The target was a DUF192 domain-containing protein from Cerasicoccus, possibly a single domain of it.

Target sequence: MTIGDQQIRVQLAIKQEEQQRGLMFRQTLAENDGMLFIFSRPESRSFWMRNVDLPLDVGYINPEGVLREVYPMYPHDENSVPSRGSDIQYVLEMNQDWYQEHKVFPGAKIDIALIADAMKDRGFNPAQFGMPDQ

Starting nanobody, numbered sequentially along the chain: QVQLVESGGGLVQPGGSLRLSCAASGITSNNYVAGWYRQAPGKQRELVARSIPDGRTKYADSVKGRFTISRDNDKSTVYLQMNSLKPEDTAVYYCNIEPLSRFDPDLRPSWGQGTQVTVSS

Folding the sequences together gives this model.
């Protein structure tokens, strides 16, 4: 998938248990690999780093696929990193400093149609997540 | 609420075996870290064994090859098989279950009350 002009490879965290696990216990993550969390509705989000060994950045994304906020997250830090916005429907975790190094800033967009196709391949109905069903 | 009840402790001679059980109630998924810890008098609580949902395990060096953690998800029970017991294994053994969460700060590890294991001739 893409965010802004950058090509990335993401695992999709769609099921609640996938989202609760996230990147916990991972020892490696390739430079352009990440995890995209797909929630069923927009709301405020707050992530922490319990059981996460990798240094990460968190990107909070609204329902239109627009990146709104980016924050660093530190291994094992159980202090929450809340979104300022209340309309977060997607969360993209990348290696720490990835957003700055690849010049991906708030305003960058993800391709929601491509994500919806990947969700269908996993047996999910994108319409149940507020996504267009083409 | 998750509640944990350990059993299977007791007095055993060196070289003997014990199997600890941790019965969990209130668990709604298998998405948790299971662990056994122990604390001898005057010492800090230390990790003995842990199991994550994908089946990977970790053991303290002092018990590696002698102890085995396992779980029976159908019975919501975690086990510690302890073989070739030594006097230095004498401690209170605690079961620990930590539900996985990336965004719920109110989810905390649950601990049992502990079960005494004494290895003495």
């Amino acid at each position: 998938m893409t965010i802004g002009d950058q090509q990335i490879r993401v695992q999709l965290a769609i099921k609640q248990e996938e989202q609760q696990r996230g990147l916990m216990f991972r020892q490696t993550l390739a430079e352009n690999d990440g995890m995209l969390f797909i929630f069923s509705r927009p709301e405020s989000r707050s992530f922490w780093m319990r059981n996460v060994d990798l240094p990460l950045d968190v990107g909070y994304i609204n329902p239109e696929g627009v990146l709104r906020e980016v924050y660093p997250m530190y291994p094992h830090d159980e202090n929450s990193v809340p979104s300022r916005g209340s309309d977060i429907q997607y969360v993209l975790e990348m290696n720490q400093d990835w957003y700055q190094e690849h010049k991906v800033f708030p305003g960058a967009k993800i391709d929601i149609a491509l994500i919806a196709d990947a969700m269908k391949d996993r047996g999910f109905n994108p319409a149940q997540f507020g996504m267009p069903d083409q | 609420q998750v509640q944990l009840v350990e059993s299977g402790g007791g007095l055993v001679q060196p070289g003997g075996s014990l199997r600890l059980s941790c019965a969990a109630s209130g668990i709604t998924s298998n998405n948790y870290v299971a662990g056994w810890y122990r604390q001898a008098p005057g010492k800090q609580r230390e990790l003995v064994a842990r199991s994550i949902p994908d089946g990977r395990t970790k053991y303290a060096d002092s018990v590696k090859g002698r102890f085995t953690i396992s779980r029976d998800n159908d019975k919501s029970t975690v086990y510690l098989q302890m073989n070739s017991l030594k006097p230095e294994d004498t401690a209170v053994y605690y079961c620990n279950i930590e539900p996985l969460s990336r965004f719920d700060p109110d989810l905390r590890p649950s601990w049992g009350q502990g079960t005494q294991v004494t290895v003495s001739s």

All structures and effects on binding described here came from computational prediction, not from experiment.

Replacing leucine 100 with asparagine and phenylalanine 103 with tyrosine, both in the nanobody's CDR3 loop, was computed to be strongly unfavorable against the starting baseline. Leu100 had packed against target Arg21, Met24 and Phe25, and Phe103 against target Gln19, Gln20, Phe39 and Phe47. No reliable binding pose remained, possibly because both replacements added polarity to these packing sites.

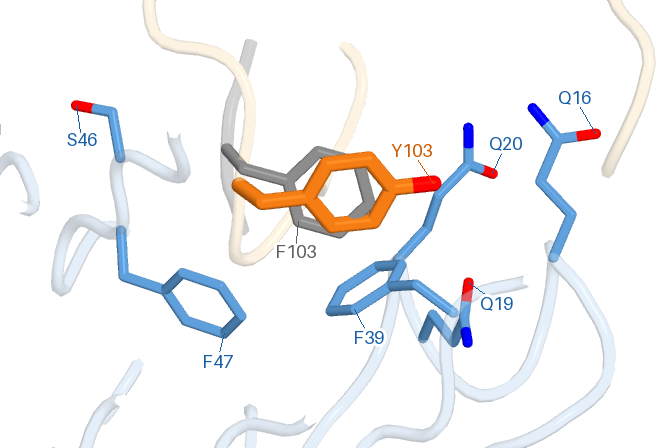
Phenylalanine 103 to tyrosine near target Gln19, Gln20, Phe39 and Phe47, with the old side chain gray, the new one orange and target residues blue. The close-ups each come from a single predicted structure, whose polar contacts are dashed; a bond that most other predictions lack is treated as absent in the text.

Arginine 50 to glutamate in CDR2, with phenylalanine 103 to leucine, was also computed to be highly unfavorable. The binder's Arg50 had only grazed target Phe25 and Asn51. The design reversed that charge and removed the aromatic ring at 103, and its placement became too uncertain to separate the effects.

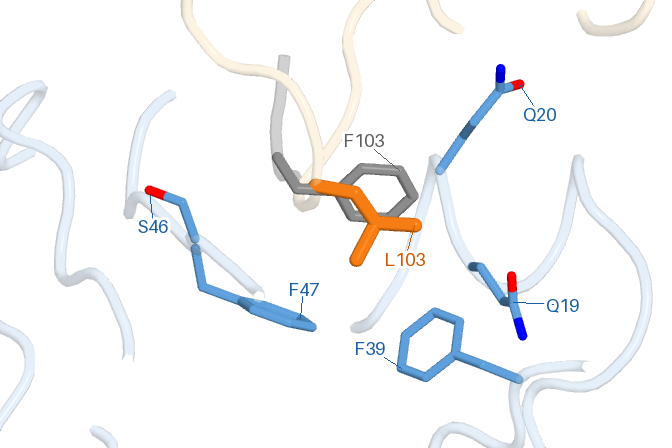
Phenylalanine 103 to leucine beside target Gln19, Gln20, Phe39 and Phe47.

Proline 53 to tryptophan in CDR2, with phenylalanine 103 to threonine, was computed to be favorable and became the baseline. Pro53 had scarcely reached target Arg21 and Phe25, whereas Trp53 packed against both. Thr103 kept only target Phe47. Binder Asn31 gained contacts with target Gln20 and Arg21, and target Phe25 exchanged binder Leu100 for binder Arg50. The broad indole plausibly outweighed the packing lost at 103, although neither replacement was tested alone.

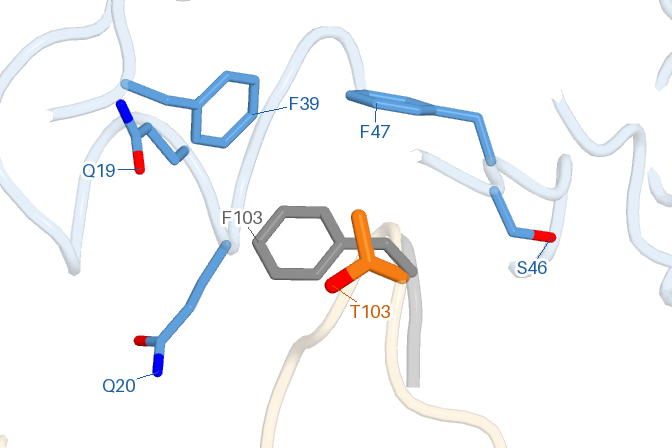
Phenylalanine 103 to threonine near target Gln19, Gln20, Phe39 and Phe47.

Glutamate 98 to arginine and proline 105 to arginine, both in CDR3, were together computed to be very unfavorable. Glu98 had formed a salt bridge with target Arg50 and a hydrogen bond with target Asn51, while Pro105 had rested on target Trp48. The model found no dependable pose, perhaps because positive charge now faced the target's arginine.

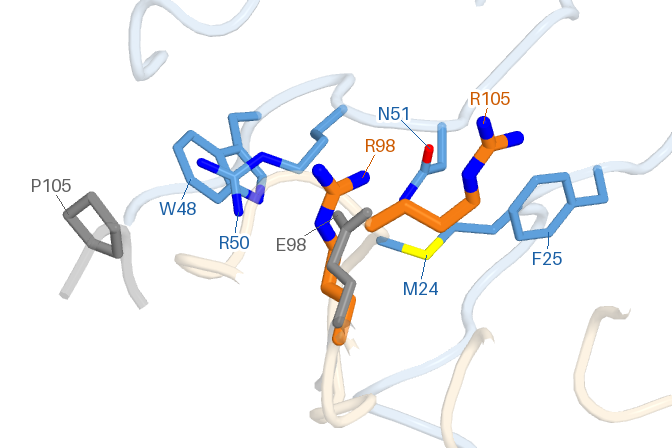
Glutamate 98 to arginine and proline 105 to arginine, overlaid on the baseline pose near target Trp48, Arg50 and Asn51.

Valine 33 to isoleucine in CDR1, with leucine 107 to isoleucine in CDR3, was computed to be favorable, and both were carried forward. Ile33 still packed against target Phe25, and Ile107 retained the backbone hydrogen bond to target Arg50. Binder Trp53 now also reached target Met24, suggesting a slightly snugger hydrophobic fit.

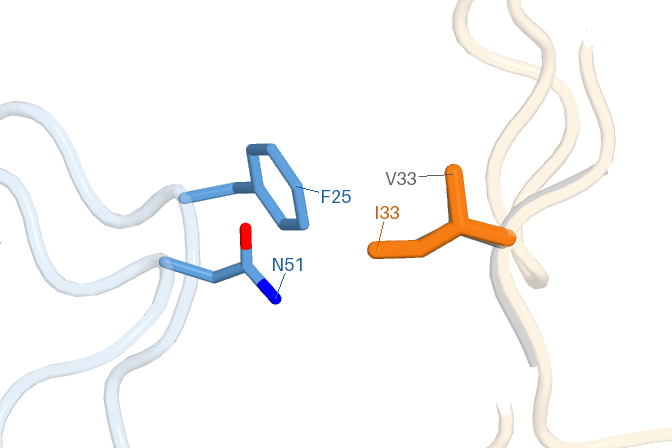
Valine 33 to isoleucine beside target Phe25 and Asn51.

The design combining isoleucine 52 to phenylalanine in CDR2 with arginine 108 to aspartate in CDR3 was computed to be strongly unfavorable. Asp108 turned a like-charge encounter with target Arg50 into a salt bridge, and Phe52 still contacted target Phe25. However, binder Asn31, Arg50 and Trp53 lost packing against target Arg21, Phe25 and Met24, respectively. The larger ring may have displaced its neighbors.

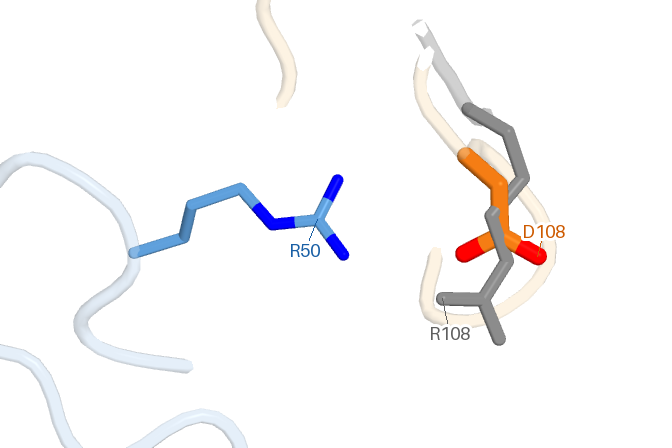
Arginine 108 to aspartate beside target Arg50.

Arginine 102 to serine and threonine 103 to asparagine, in CDR3, were computed to be highly unfavorable as a pair. Arg102 had packed against target Arg21, Gly22, Met24, Phe47 and Val52, hydrogen-bonded to the target's Trp48 backbone and formed a salt bridge with target Glu93. Serine had neither that reach nor that charge, which probably explained the loss of a credible pose, though Thr103's contact with target Phe47 was also at stake.

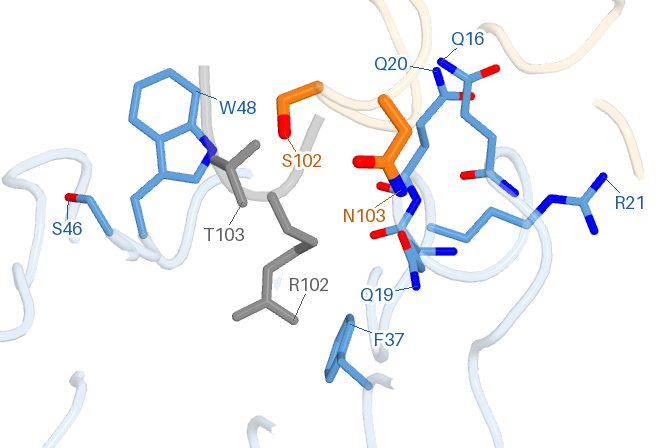
Arginine 102 to serine and threonine 103 to asparagine, overlaid on the baseline pose near target Gln20, Arg21, Phe37 and Trp48.

Leucine 100 to isoleucine with arginine 108 to isoleucine was computed to be unfavorable. Ile100 kept leucine's contacts with target Gln20, Arg21 and Met24, while Ile108 removed the like charge near target Arg50 but made no stable contact. Binder Trp53 lost target Met24, and binder Arg102 lost its packing on target Arg21. Branching closer to the backbone at 100 may have disturbed these neighbors.

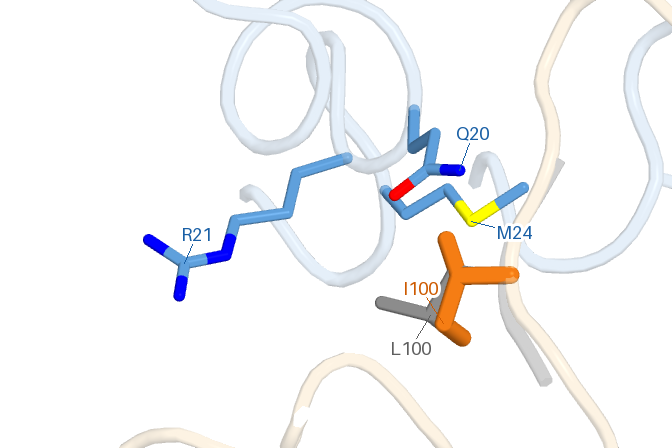
Leucine 100 to isoleucine beside target Gln20, Arg21 and Met24.

In CDR3, aspartate 104 to asparagine with proline 105 to phenylalanine was computed to be very unfavorable. Asp104 had brushed target Trp48 and Pro105 had packed against it, but neither new residue held a contact. Binder Trp53 also lost target Met24, and Ile107 its hydrogen bond to target Arg50. Proline's rigid ring may have helped shape the loop.

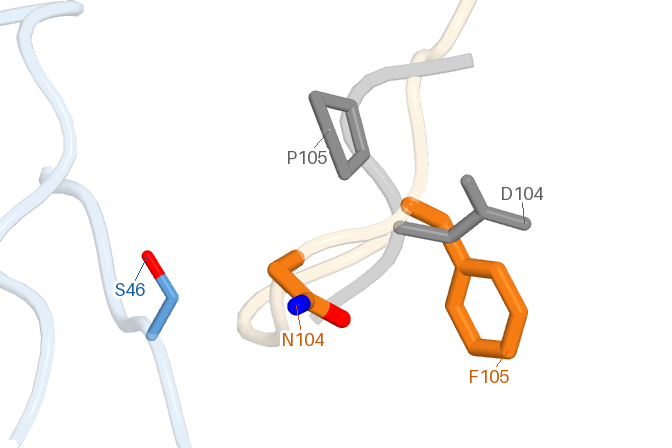
Proline 105 to phenylalanine and aspartate 104 to asparagine near target Ser46, with the baseline binder overlaid on the new pose.

Tryptophan 53 to tyrosine, paired with threonine 103 to valine, was computed to be strongly unfavorable. Val103 still packed against target Phe47, and Tyr53 kept target Arg21 and Phe25 but not Met24. Binder Leu100 regained target Phe25, while binder Arg50 lost it, and Asn31 and Ile107 also gave up contacts. The smaller ring probably covered this surface less well.

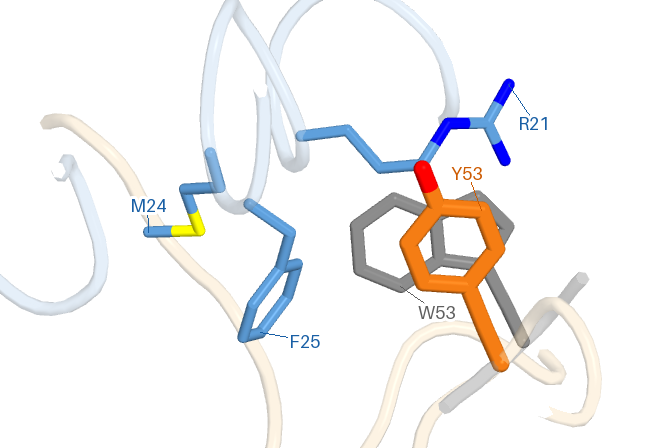
Tryptophan 53 to tyrosine against target Arg21, Met24 and Phe25.

Asparagine 31 to aspartate in CDR1, with aspartate 104 to glycine, was computed to be highly unfavorable. Asn31 had hydrogen-bonded to target Gln20, Arg21 and the Glu17 backbone. Aspartate, lacking the amide's hydrogen-bond donor, kept only a salt bridge with Arg21. Gly104 made marginal contact with target Ser46 and Trp48 and may have loosened the loop. Binder Trp53 and Leu100 both lost target Met24.

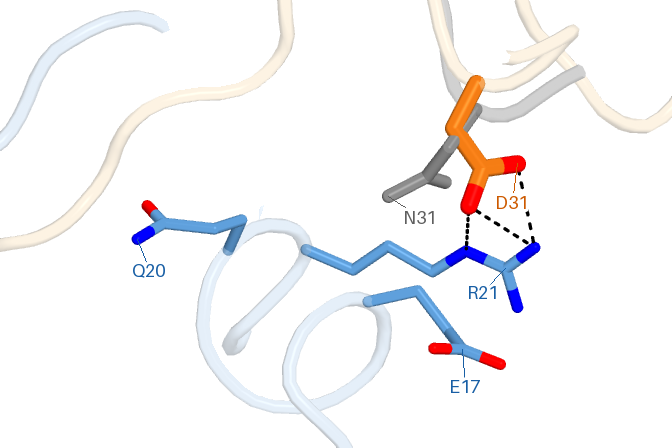
Asparagine 31 to aspartate beside target Glu17, Gln20 and Arg21.

Together, isoleucine 52 to threonine and glutamate 98 to leucine were computed to be very unfavorable. Thr52 still met target Phe25, but Leu98 could form neither the salt bridge with target Arg50 nor the hydrogen bond with target Asn51. Losing these polar links was a likely cost, alongside lost packing of binder Trp53 on target Met24 and binder Arg102 on target Arg21.

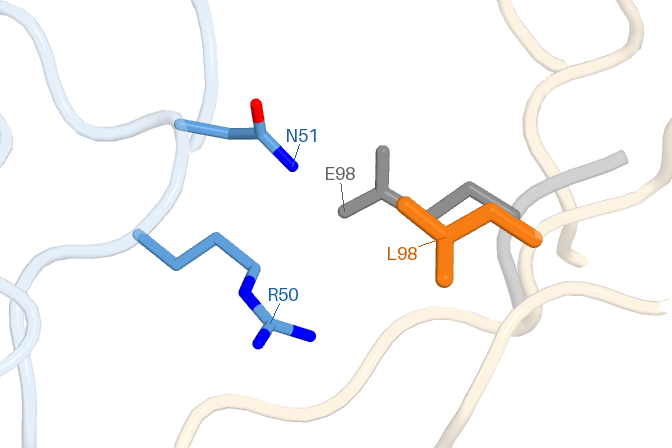
Glutamate 98 to leucine near target Arg50 and Asn51.

Arginine 56 to methionine in CDR2, with leucine 100 to aspartate, was computed to be strongly unfavorable. Arg56 had hydrogen-bonded to the target's Phe25 backbone, a role methionine's side chain could not fill. Aspartate put a charge where leucine had packed against target Gln20, Arg21 and Met24. As with the earlier polar replacement at 100, no convincing pose emerged.

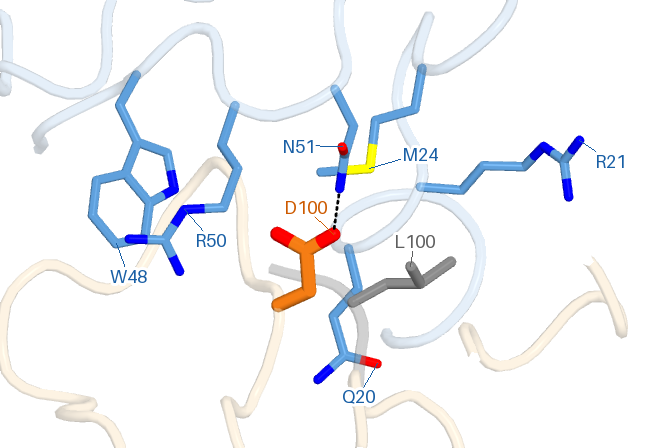
Leucine 100 to aspartate near target Gln20, Arg21 and Met24.

Proline 99 to leucine with aspartate 104 to asparagine, both in CDR3, was computed to be favorable and became the baseline. Position 99 made no lasting target contact before or after, and position 104 still only skimmed target Trp48. Binder Glu98 gained packing on target Arg50, while Ile107 lost its hydrogen bond there. These contacts did not clearly explain the gain, but Asn104's success here pointed to Phe105 as the likelier liability in their earlier pairing.

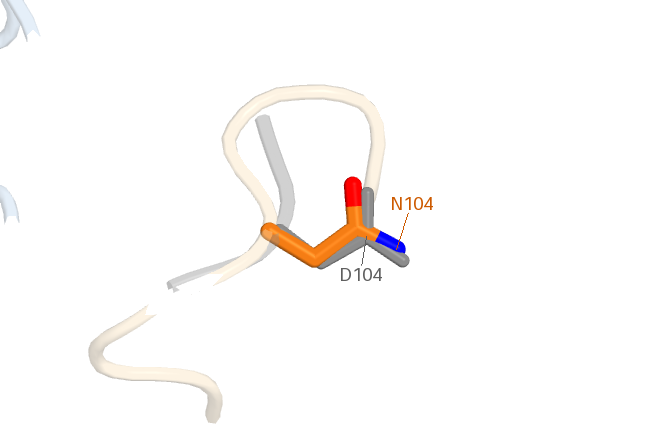
Aspartate 104 to asparagine, with no target residue close enough to be drawn.

Glutamate 98 to arginine with proline 109 to leucine, in CDR3, was computed to be highly unfavorable. Pro109 had lain at the fringe of target Arg50, whereas Glu98 had engaged both that residue and target Asn51. Arginine at 98 again left no trustworthy pose, consistent with charge repulsion.

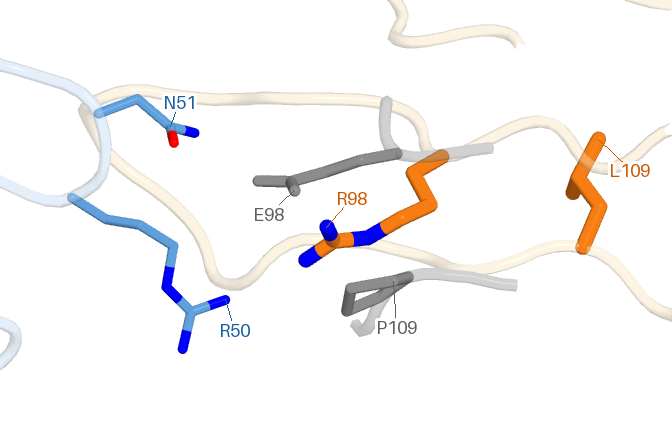
Glutamate 98 to arginine and proline 109 to leucine near target Arg50 and Asn51.

The best design carried Ile33, Trp53, Leu99, Thr103, Asn104 and Ile107. It had a confidently modelled interface and was computed to be far more favorable than the start.

Final sequence: QVQLVESGGGLVQPGGSLRLSCAASGITSNNYIAGWYRQAPGKQRELVARSIWDGRTKYADSVKGRFTISRDNDKSTVYLQMNSLKPEDTAVYYCNIELLSRTNPDIRPSWGQGTQVTVSS

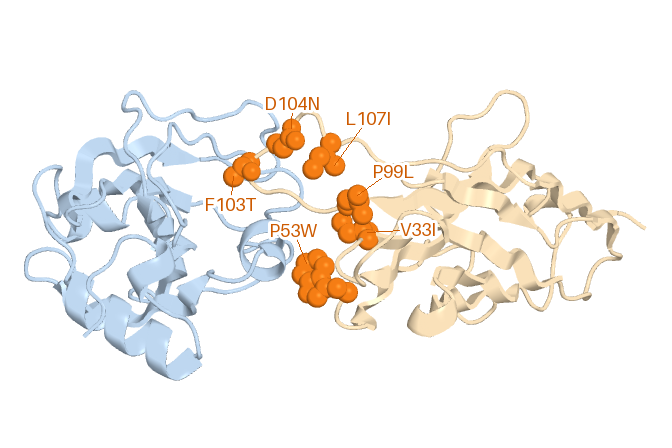
The whole final complex, with the target pale blue, the binder pale orange and the replaced side chains as orange spheres.

Because replacements came in pairs, individual preferences remained inferences. The predictions favored hydrophobic coverage of target Arg21, Met24 and Phe25, supplied by a large aromatic at binder position 53 and aliphatic side chains at 33, 52 and 100. Around this patch they favored a long, positive Arg102 reaching target Glu93, an acidic Glu98 facing target Arg50 and Asn51, a neutral amide at 31, a hydrogen-bond donor at 56 and proline at 105 against target Trp48. Threonine sufficed at 103. They disfavored polar residues at 100, positive or nonpolar residues at 98, shortening Arg102, and new salt bridges gained at the expense of packing around target Met24.